# Editing a nanobody against an archaeal CBS domain protein

How does a binder grip a surface crowded with charge? This site on an archaeal CBS domain-containing protein mixes arginines and a lysine with acidic groups, hydrophobic patches and exposed loop backbone. Burying its polar groups means replacing the hydrogen bonds they make with water.

Target: MSNTTYVVIRYVVKMTMEQEMETRISVREIMTKEVVTAEGDMRASVAGEKMIAHNVGSLIIVEDGKPVGIVTERDMVRKIISENITPGSVTLRDLMTQPLISIRGDESLDEAARKMMRLDIRRLPVVEENKLVGIVTDTDIIAVSPGLTDILTNLIEMNRDHPPFSETKKISQGICERCDELSGTLEVIDGTSVCESCKDEIFR

Starting nanobody: EVQLVESGGGLVQAGGSLGLSCSASGLIFGLLDMGWYRQAPGKQREFVARINSGGRTLYADTVKGRFTISRDNAKNTVYLQMNSLKPEDTAVYYCSSMTGNGRDYWGQGTLVTVSS

Backbone model:
């Protein structure tokens, strides 16, 4: 066996083993076990206080010991604030996302990442025998398994603050509105025409 | 491709009734929150009603008791039954949907005109 062939075989085996280890890690091994929960009849105003007090961006709604839904900070903004609804007038049951999409703790990180992407969700409650045992996020998976980054990057990009049909404006000549320099390559970002240097500073 | 298509708009006399429907495609309908919004001439778009994926409903105060939102997941359709219509209900009515990550989709709207 030549040295070149031996080196290639070792490299491929190493890469394969690292990939398999990452996808064999179970959700239970990385999940956050202390999940902040609430009852469905809790008012949204009280839920907001609870999110602040526990420093969490979501609550899992539990009824009769069973996890039944989820309410996020995004829900508070989109479903209450932007619609000028009094937070004390609605309950979490009125707001929650259901059915609750969950995953078992024995499932792999690969399975969790694919489920997040397929269903356009970033958080998966972990449920075993009808009991909430944890929660895992796309960020948790990326932190442990960089090999799943490509799967989850599409999910993250789809949920940035621009519309699905947003198009990059054509590059045009003009004066950069941030630095006042003449540029032959302007791009419009958030309604402001900027040059390439200012674009790089914005996205640092 | 995600599409929301409203139908059922038209002209109706004050005190009358009208039913709107909205067909959704390109999404997993059973996971969506569905809603109705309206925009009268010269005014901002306002919330009318929402039904979550589990069937719970929420109404703007101006329509409570007169309007009913419902959904048929088998037909990927949400409905708005409007009773006791008033001239103030004249508007373009928009169907909306929201995914679990809060991405919004909107229909093109259907005109409802309530004559006095």
């Amino acid at each position: 066996m030549s040295n070149t062939t031996y080196v290639v075989i070792r490299y491929v085996v190493k890469m394969t083993m690292e990939q398999e280890m990452e996808t064999r890690i179970s959700v239970r091994e990385i999940m956050t076990k202390e999940v902040v929960t609430a009852e469905g009849d809790m008012r949204a105003s009280v839920a907001g206080e609870k999110m602040i007090a526990h420093n969490v961006g979501s609550l899992i709604i539990v009824e009769d010991g069973k996890p039944v839904g989820i309410v996020t900070e995004r829900d508070m903004v989109r479903k209450i604030i932007s619609e000028n609804i009094t937070p004390g007038s609605v309950t979490l049951r009125d707001l929650m996302t259901q059915p609750l999409i969950s995953i078992r703790g024995d499932e792999s990180l690969d399975e969790a990442a694919r489920k997040m992407m397929r269903l356009d969700i970033r958080r998966l409650p972990v449920v075993e025998e009808n009991k909430l045992v944890g929660i895992v996020t796309d960020t948790d998976i990326i932190a442990v398994s960089p090999g799943l980054t490509d799967i989850l990057t599409n999910l993250i990009e789809m949920n940035r603050d621009h519309p699905p049909f947003s198009e990059t404006k054509k590059i045009s000549q003009g004066i950069c509105e941030r630095c006042d320099e003449l540029s032959g390559t302007l791009e419009v970002i958030d309604g402001t025409s900027v040059c390439e240097s200012c674009k790089d500073e914005i996205f640092r | 491709e995600v599409q929301l298509v409203e139908s059922g708009g038209g002209l109706v006399q004050a005190g009358g009734s009208l039913g709107l429907s909205c067909s959704a495609s390109g999404l997993i309908f059973g996971l969506l929150d569905m809603g109705w919004y309206r925009q009268a001439p010269g005014k901002q778009r306002e919330f009318v009603a929402r039904i979550n994926s589990g069937g719970r409903t929420l109404y703007a105060d101006t329509v409570k008791g007169r309007f009913t939102i419902s959904r048929d997941n088998a037909k990927n359709t949400v409905y708005l039954q409007m009773n006791s219509l008033k001239p103030e209900d004249t508007a373009v009515y928009y169907c909306s949907s929201m995914t679990g990550n809060g991405r919004d989709y909107w229909g093109q709207g259907t005109l409802v005109t309530v004559s006095s």

All structures and effects here come from computation, not from experiment. Numbering is sequential along each chain, with no antibody scheme. Each candidate is built on the incumbent, the best design so far, and compared with it.

## Arginine 56 to lysine

Binder Arg56, in CDR2, lies against target Arg93 and forms a salt bridge with target Asp94. What happens with lysine?

Result: The edit is predicted to destabilize the complex and is dropped. No reliable pose emerges, but positive charge alone seems insufficient here.

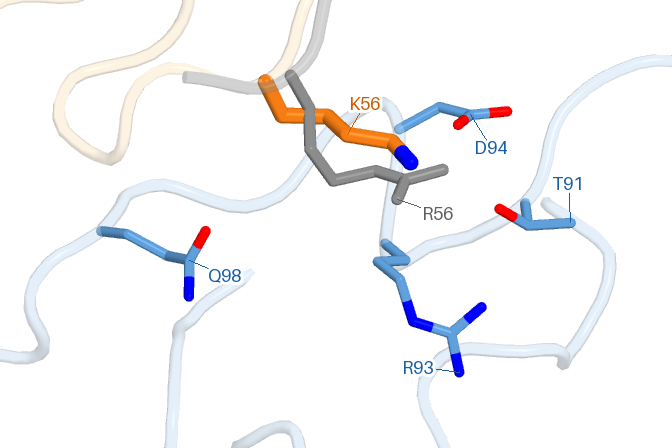
Arginine 56 (gray) to lysine (orange), with target Arg93 and Asp94 (blue). Throughout, dashed lines are the polar contacts of just the one model drawn; a bond that most other predictions lack is treated as absent in the text.

## Glycine 54 to histidine, arginine 103 to histidine

Binder Gly54 (CDR2) grazes target Gln98, while binder Arg103 (CDR3) rests on target Met158 and hydrogen-bonds to its backbone. How do two histidines fare?

Result: This candidate is a poorer predicted binder, and the incumbent stays. Its pose is uncertain, and neither edit can be singled out.

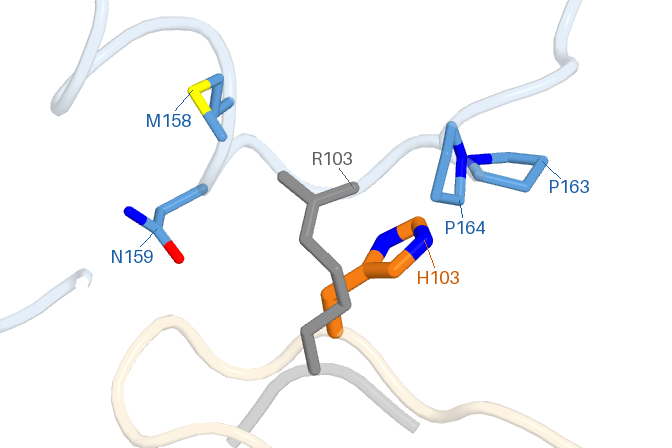
Arginine 103 to histidine, overlaid on the earlier pose beside target Met158 and Asn159.

## Tyrosine 105 to leucine

Binder Tyr105, in CDR3, has no consistent contact with the target. Does swapping it for leucine matter?

Result: The predicted effect is negative, so tyrosine stays. There is no dependable pose, and contacts do not explain the loss.

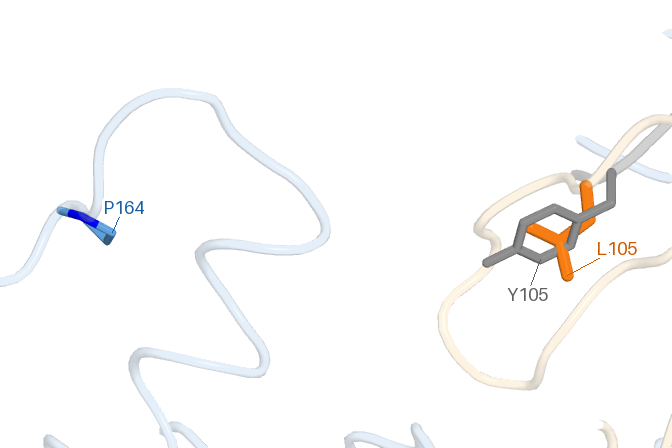
Tyrosine 105 to leucine, with target Pro164.

## Glycine 100 to glutamine

Binder Gly100, in CDR3, only brushes target Asp120. What does a glutamine side chain do?

Result: The edit is predicted to stabilize the complex and is carried forward. Gln100 settles against target Thr97 and Ile121, probably filling space that glycine leaves empty.

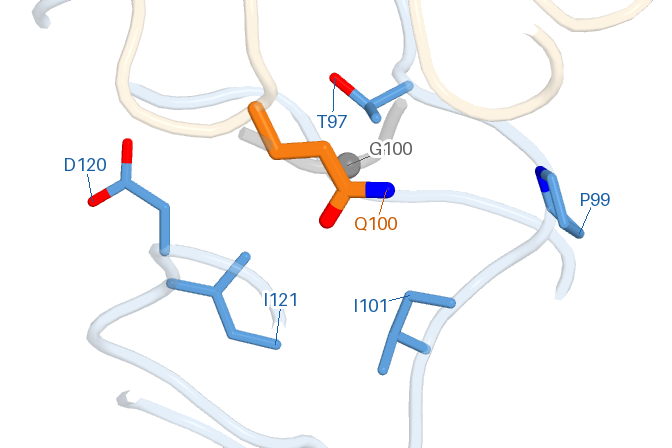
Glycine 100 to glutamine, with target Thr97, Asp120 and Ile121.

## Leucine 31 to isoleucine

Binder Leu31, in CDR1, sits on target Pro99 and Ile101. What follows from moving its branch point?

Result: The predicted effect is neutral, and the incumbent stands. Ile31 touches target Ile101 and Leu119, apparently trading one hydrophobic contact for another.

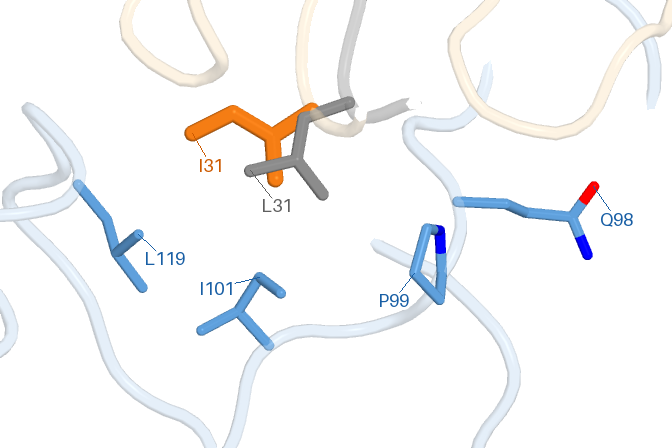
Leucine 31 to isoleucine, with target Pro99, Ile101 and Leu119.

## Serine 53 to glycine

Binder Ser53, in CDR2, hydrogen-bonds to the backbone of target Gln98. What if its side chain goes?

Result: This candidate is a far better predicted binder and becomes the incumbent. The pose shifts, Gly53 bonds backbone to backbone with Gln98, and binder Ile28 and Leu31 reach target Leu119. Removing the side chain likely lets the two loops draw closer.

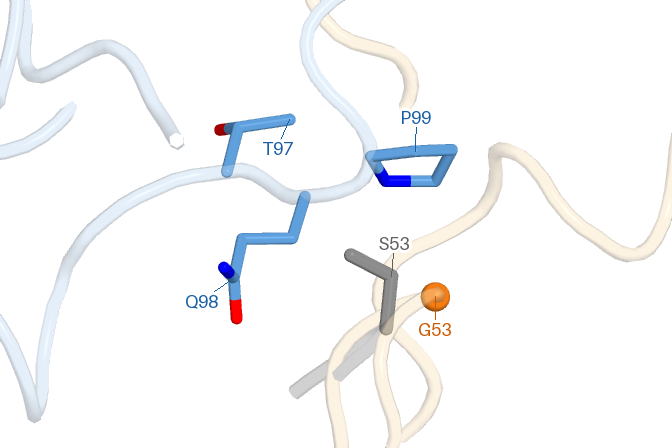
Serine 53 to glycine, with target Thr97, Gln98 and Pro99.

## Threonine 99 to phenylalanine

Binder Thr99, in CDR3, now makes only glancing contact with target Asp120. How does an aromatic ring fare?

Result: The edit is predicted to destabilize the complex and is discarded. Phe99 meets target Leu119 and Asp120, and its backbone bonds to target Arg78. However, binder Ile28 and Leu31 lose Leu119, suggesting that the ring displaces them.

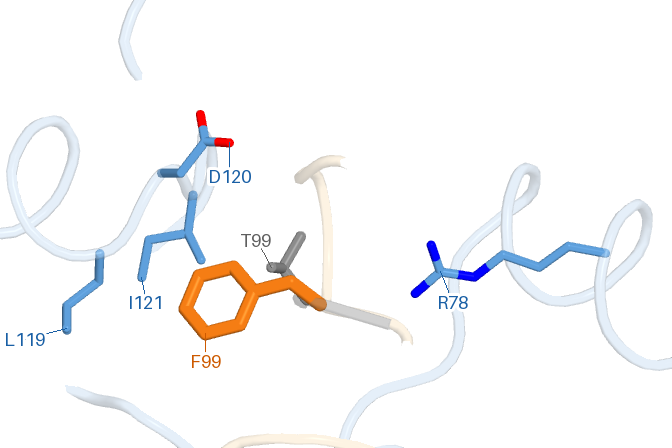
Threonine 99 to phenylalanine, with target Arg78, Leu119 and Asp120.

## Aspartate 104 to lysine

Binder Asp104, in CDR3, forms salt bridges with target Arg74 and Arg78. What does reversing its charge do?

Result: Predicted binding is essentially unchanged, and the incumbent stays. Lys104 pairs with target Glu83, while nearby CDR3 backbone bonds to both arginines, which may offset the lost bridges.

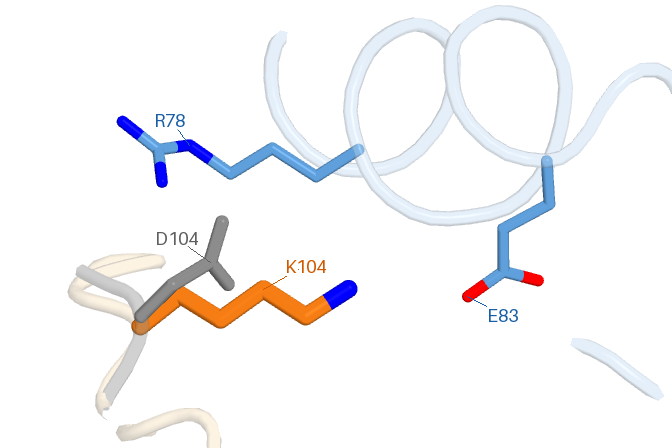
Aspartate 104 to lysine, with the old binder overlaid on the new pose near target Arg78 and Glu83.

## Glutamine 100 to phenylalanine, aspartate 104 to threonine

Binder Gln100 contacts target Thr97 and Ile121 and bonds to the backbone of target Pro99. Binder Asp104 pairs with target Arg74 and Arg78. What if both change?

Result: The predicted effect is negative, and neither edit is kept. Phe100 touches target Thr97, Ile101 and Ile121, but Thr104 finds no steady partner. Lost polar bonds may outweigh the extra packing, though the edits cannot be separated.

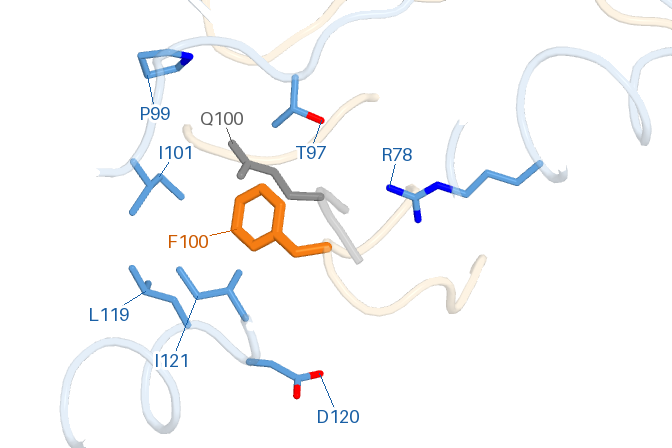
Glutamine 100 to phenylalanine, with target Thr97, Pro99, Ile101 and Ile121.

## Arginine 56 to proline

Binder Arg56 still lies along target Arg93, despite their like charges. How does uncharged proline compare?

Result: The edit is predicted to destabilize the complex greatly and is rejected. Pro56 scarcely reaches target Arg93 and Gln98, and binder Asn52 loses its bond to Gln98. Proline probably sacrifices packing and constrains the loop.

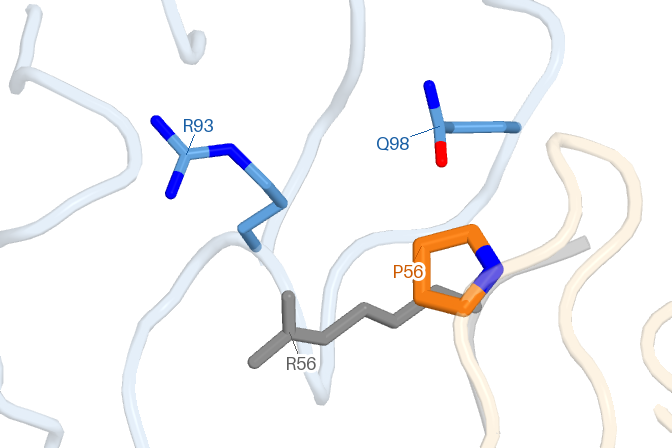
Arginine 56 to proline, with the old binder overlaid on the new pose near target Arg93 and Gln98.

## Isoleucine 28 to tyrosine

Binder Ile28, in CDR1, leans on target Leu119. What does the larger tyrosine change?

Result: Predicted binding stays about level, so isoleucine remains. Tyr28 keeps Leu119 and adds target Arg118, while binder Gln100 loses its bond to target Pro99. Gains and losses may cancel.

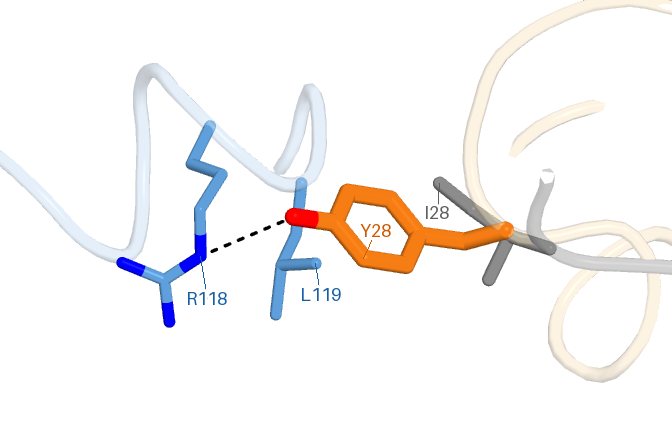
Isoleucine 28 to tyrosine, with target Arg118 and Leu119.

## Glycine 53 to leucine

Binder Gly53 shares a backbone hydrogen bond with target Gln98. What happens with a hydrophobic side chain here?

Result: This candidate is a far poorer predicted binder, and glycine stays. No trustworthy pose emerges, but leucine plausibly blocks the close approach of the backbones.

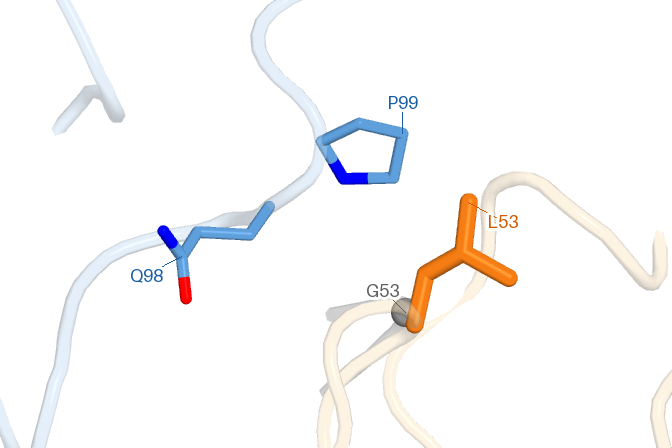
Glycine 53 to leucine, overlaid on the earlier pose beside target Gln98 and Pro99.

## Arginine 50 to histidine

Binder Arg50, in CDR2, presses against the like-charged target Lys79 and forms a salt bridge with target Glu83. How does histidine fare?

Result: The predicted effect is strongly negative, and the incumbent holds. The pose is unresolved, but histidine, shorter and mostly neutral, probably cannot maintain the bridge.

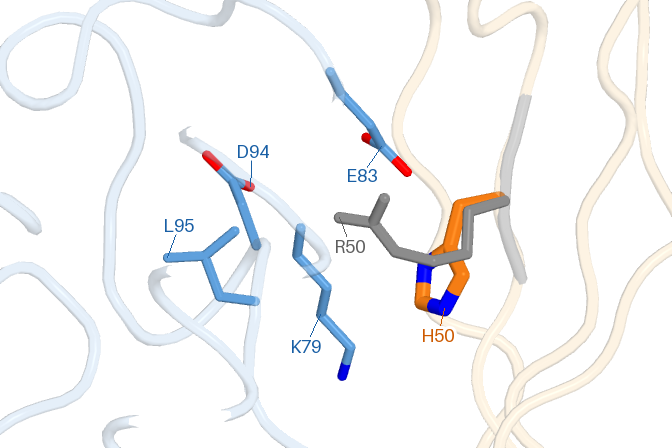
Arginine 50 to histidine, overlaid on the earlier pose beside target Lys79 and Glu83.

## Leucine 31 to isoleucine, aspartate 104 to lysine

Binder Leu31 now covers target Pro99, Ile101 and Leu119, while binder Asp104 bridges target Arg74 and Arg78. What do these familiar edits do together?

Result: The pair is predicted to stabilize the complex, giving a new incumbent. Ile31 rests on target Pro99 and Leu119, and Lys104 only skims target Arg78 and Glu83. The gain may arise elsewhere, as binder Leu58, Thr99 and Asn101 add contacts with target Val90, Asp120 and Arg74, respectively. Each edit is neutral alone, although isoleucine's solo test precedes Gly53, so neither earns sole credit.

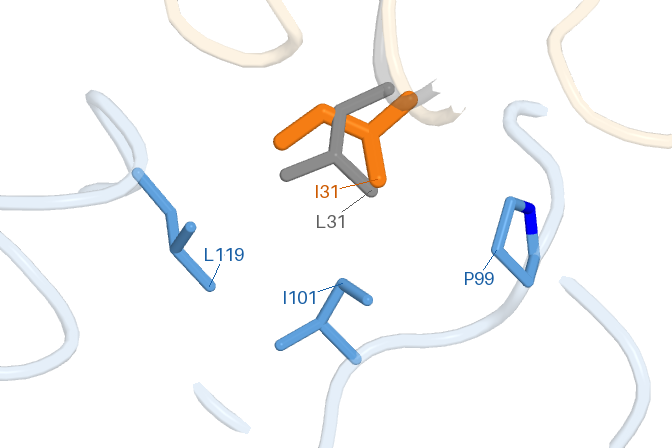
Leucine 31 to isoleucine, with the old binder overlaid on the new pose near target Pro99, Ile101 and Leu119.

## Arginine 56 to tyrosine, methionine 98 to glutamate

Binder Arg56 lies against target Arg93 and bonds to its backbone, while binder Met98 (CDR3) spans target Arg78 and Lys79. What do a ring and an acid do?

Result: This candidate is a much poorer predicted binder and is set aside. Tyr56 touches Arg93, and Glu98 forms a salt bridge with Arg78. The pose shifts, however, and CDR2 appears to loosen: binder Gly54 loses its backbone bond with target Gln98, and binder Leu58 leaves target Val90 and Asp94.

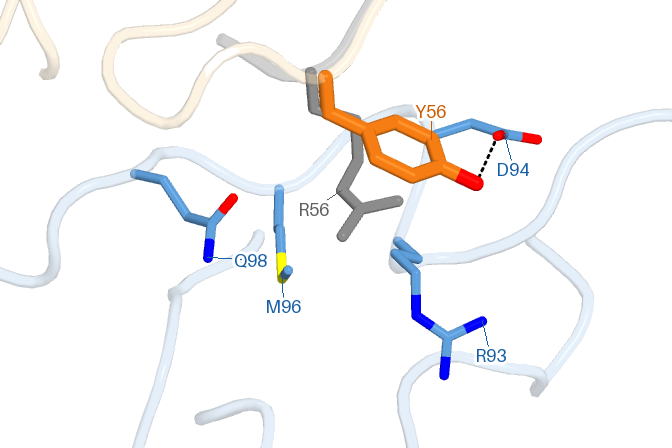
Arginine 56 to tyrosine in the double edit, with target Arg93, Asp94, Met96 and Gln98.

## Arginine 56 to tyrosine

What if binder Arg56, which packs against and bonds to target Arg93, changes alone?

Result: The predicted effect is negative, and arginine stays. In a shifted pose, Tyr56 contacts target Arg93, Met96 and Gln98 but lacks the bond to Arg93's backbone, which may explain the cost. The larger loss in the double edit suggests that Glu98 adds harm of its own.

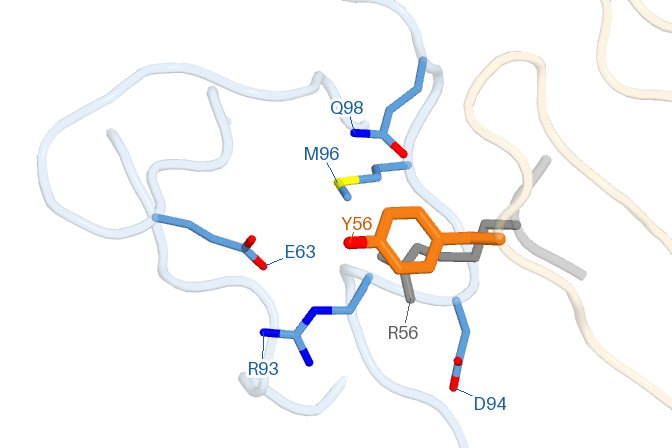
Arginine 56 to tyrosine alone, with target Arg93, Met96 and Gln98.

## The resulting design

The overall best carries leucine 31 to isoleucine, serine 53 to glycine, glycine 100 to glutamine and aspartate 104 to lysine. It is a far better predicted binder than the starting nanobody.

Final sequence: EVQLVESGGGLVQAGGSLGLSCSASGLIFGILDMGWYRQAPGKQREFVARINGGGRTLYADTVKGRFTISRDNAKNTVYLQMNSLKPEDTAVYYCSSMTQNGRKYWGQGTLVTVSS

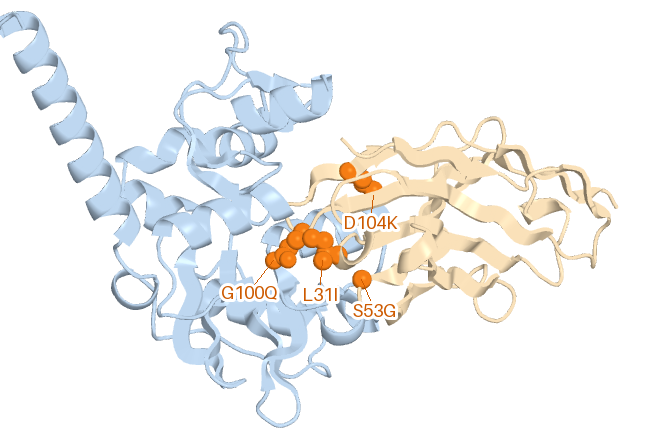
The whole complex, with the target pale blue, the binder pale orange and side chains that differ from the start as orange spheres.

## What does this target want from a binder?

The predictions favor a CDR2 that lies backbone to backbone with target Gln98, with glycine at binder position 53. They also favor arginine at binder position 50, paired with target Glu83, and at 56, alongside target Arg93. In CDR3, glutamine at 100 suits target Thr97 and Ile121, while hydrophobic CDR1 side chains at 28 and 31 cover target Leu119 and tolerate some variation. Binder position 104 need not be acidic, as lysine is favored together with Ile31.

The model also pairs binder Asp33 with target Lys79, sets binder Tyr37 and Phe47 against target Glu83, and bonds binder Asn101 to target Asp120, though no edit tests these positions.

The predictions argue against bulk at binder position 53, phenylalanine at 99, histidine at 50, leucine at 105, and lysine, proline or tyrosine at 56. On this charged surface, a new contact or salt bridge is not expected to help if it unseats the neighboring loops.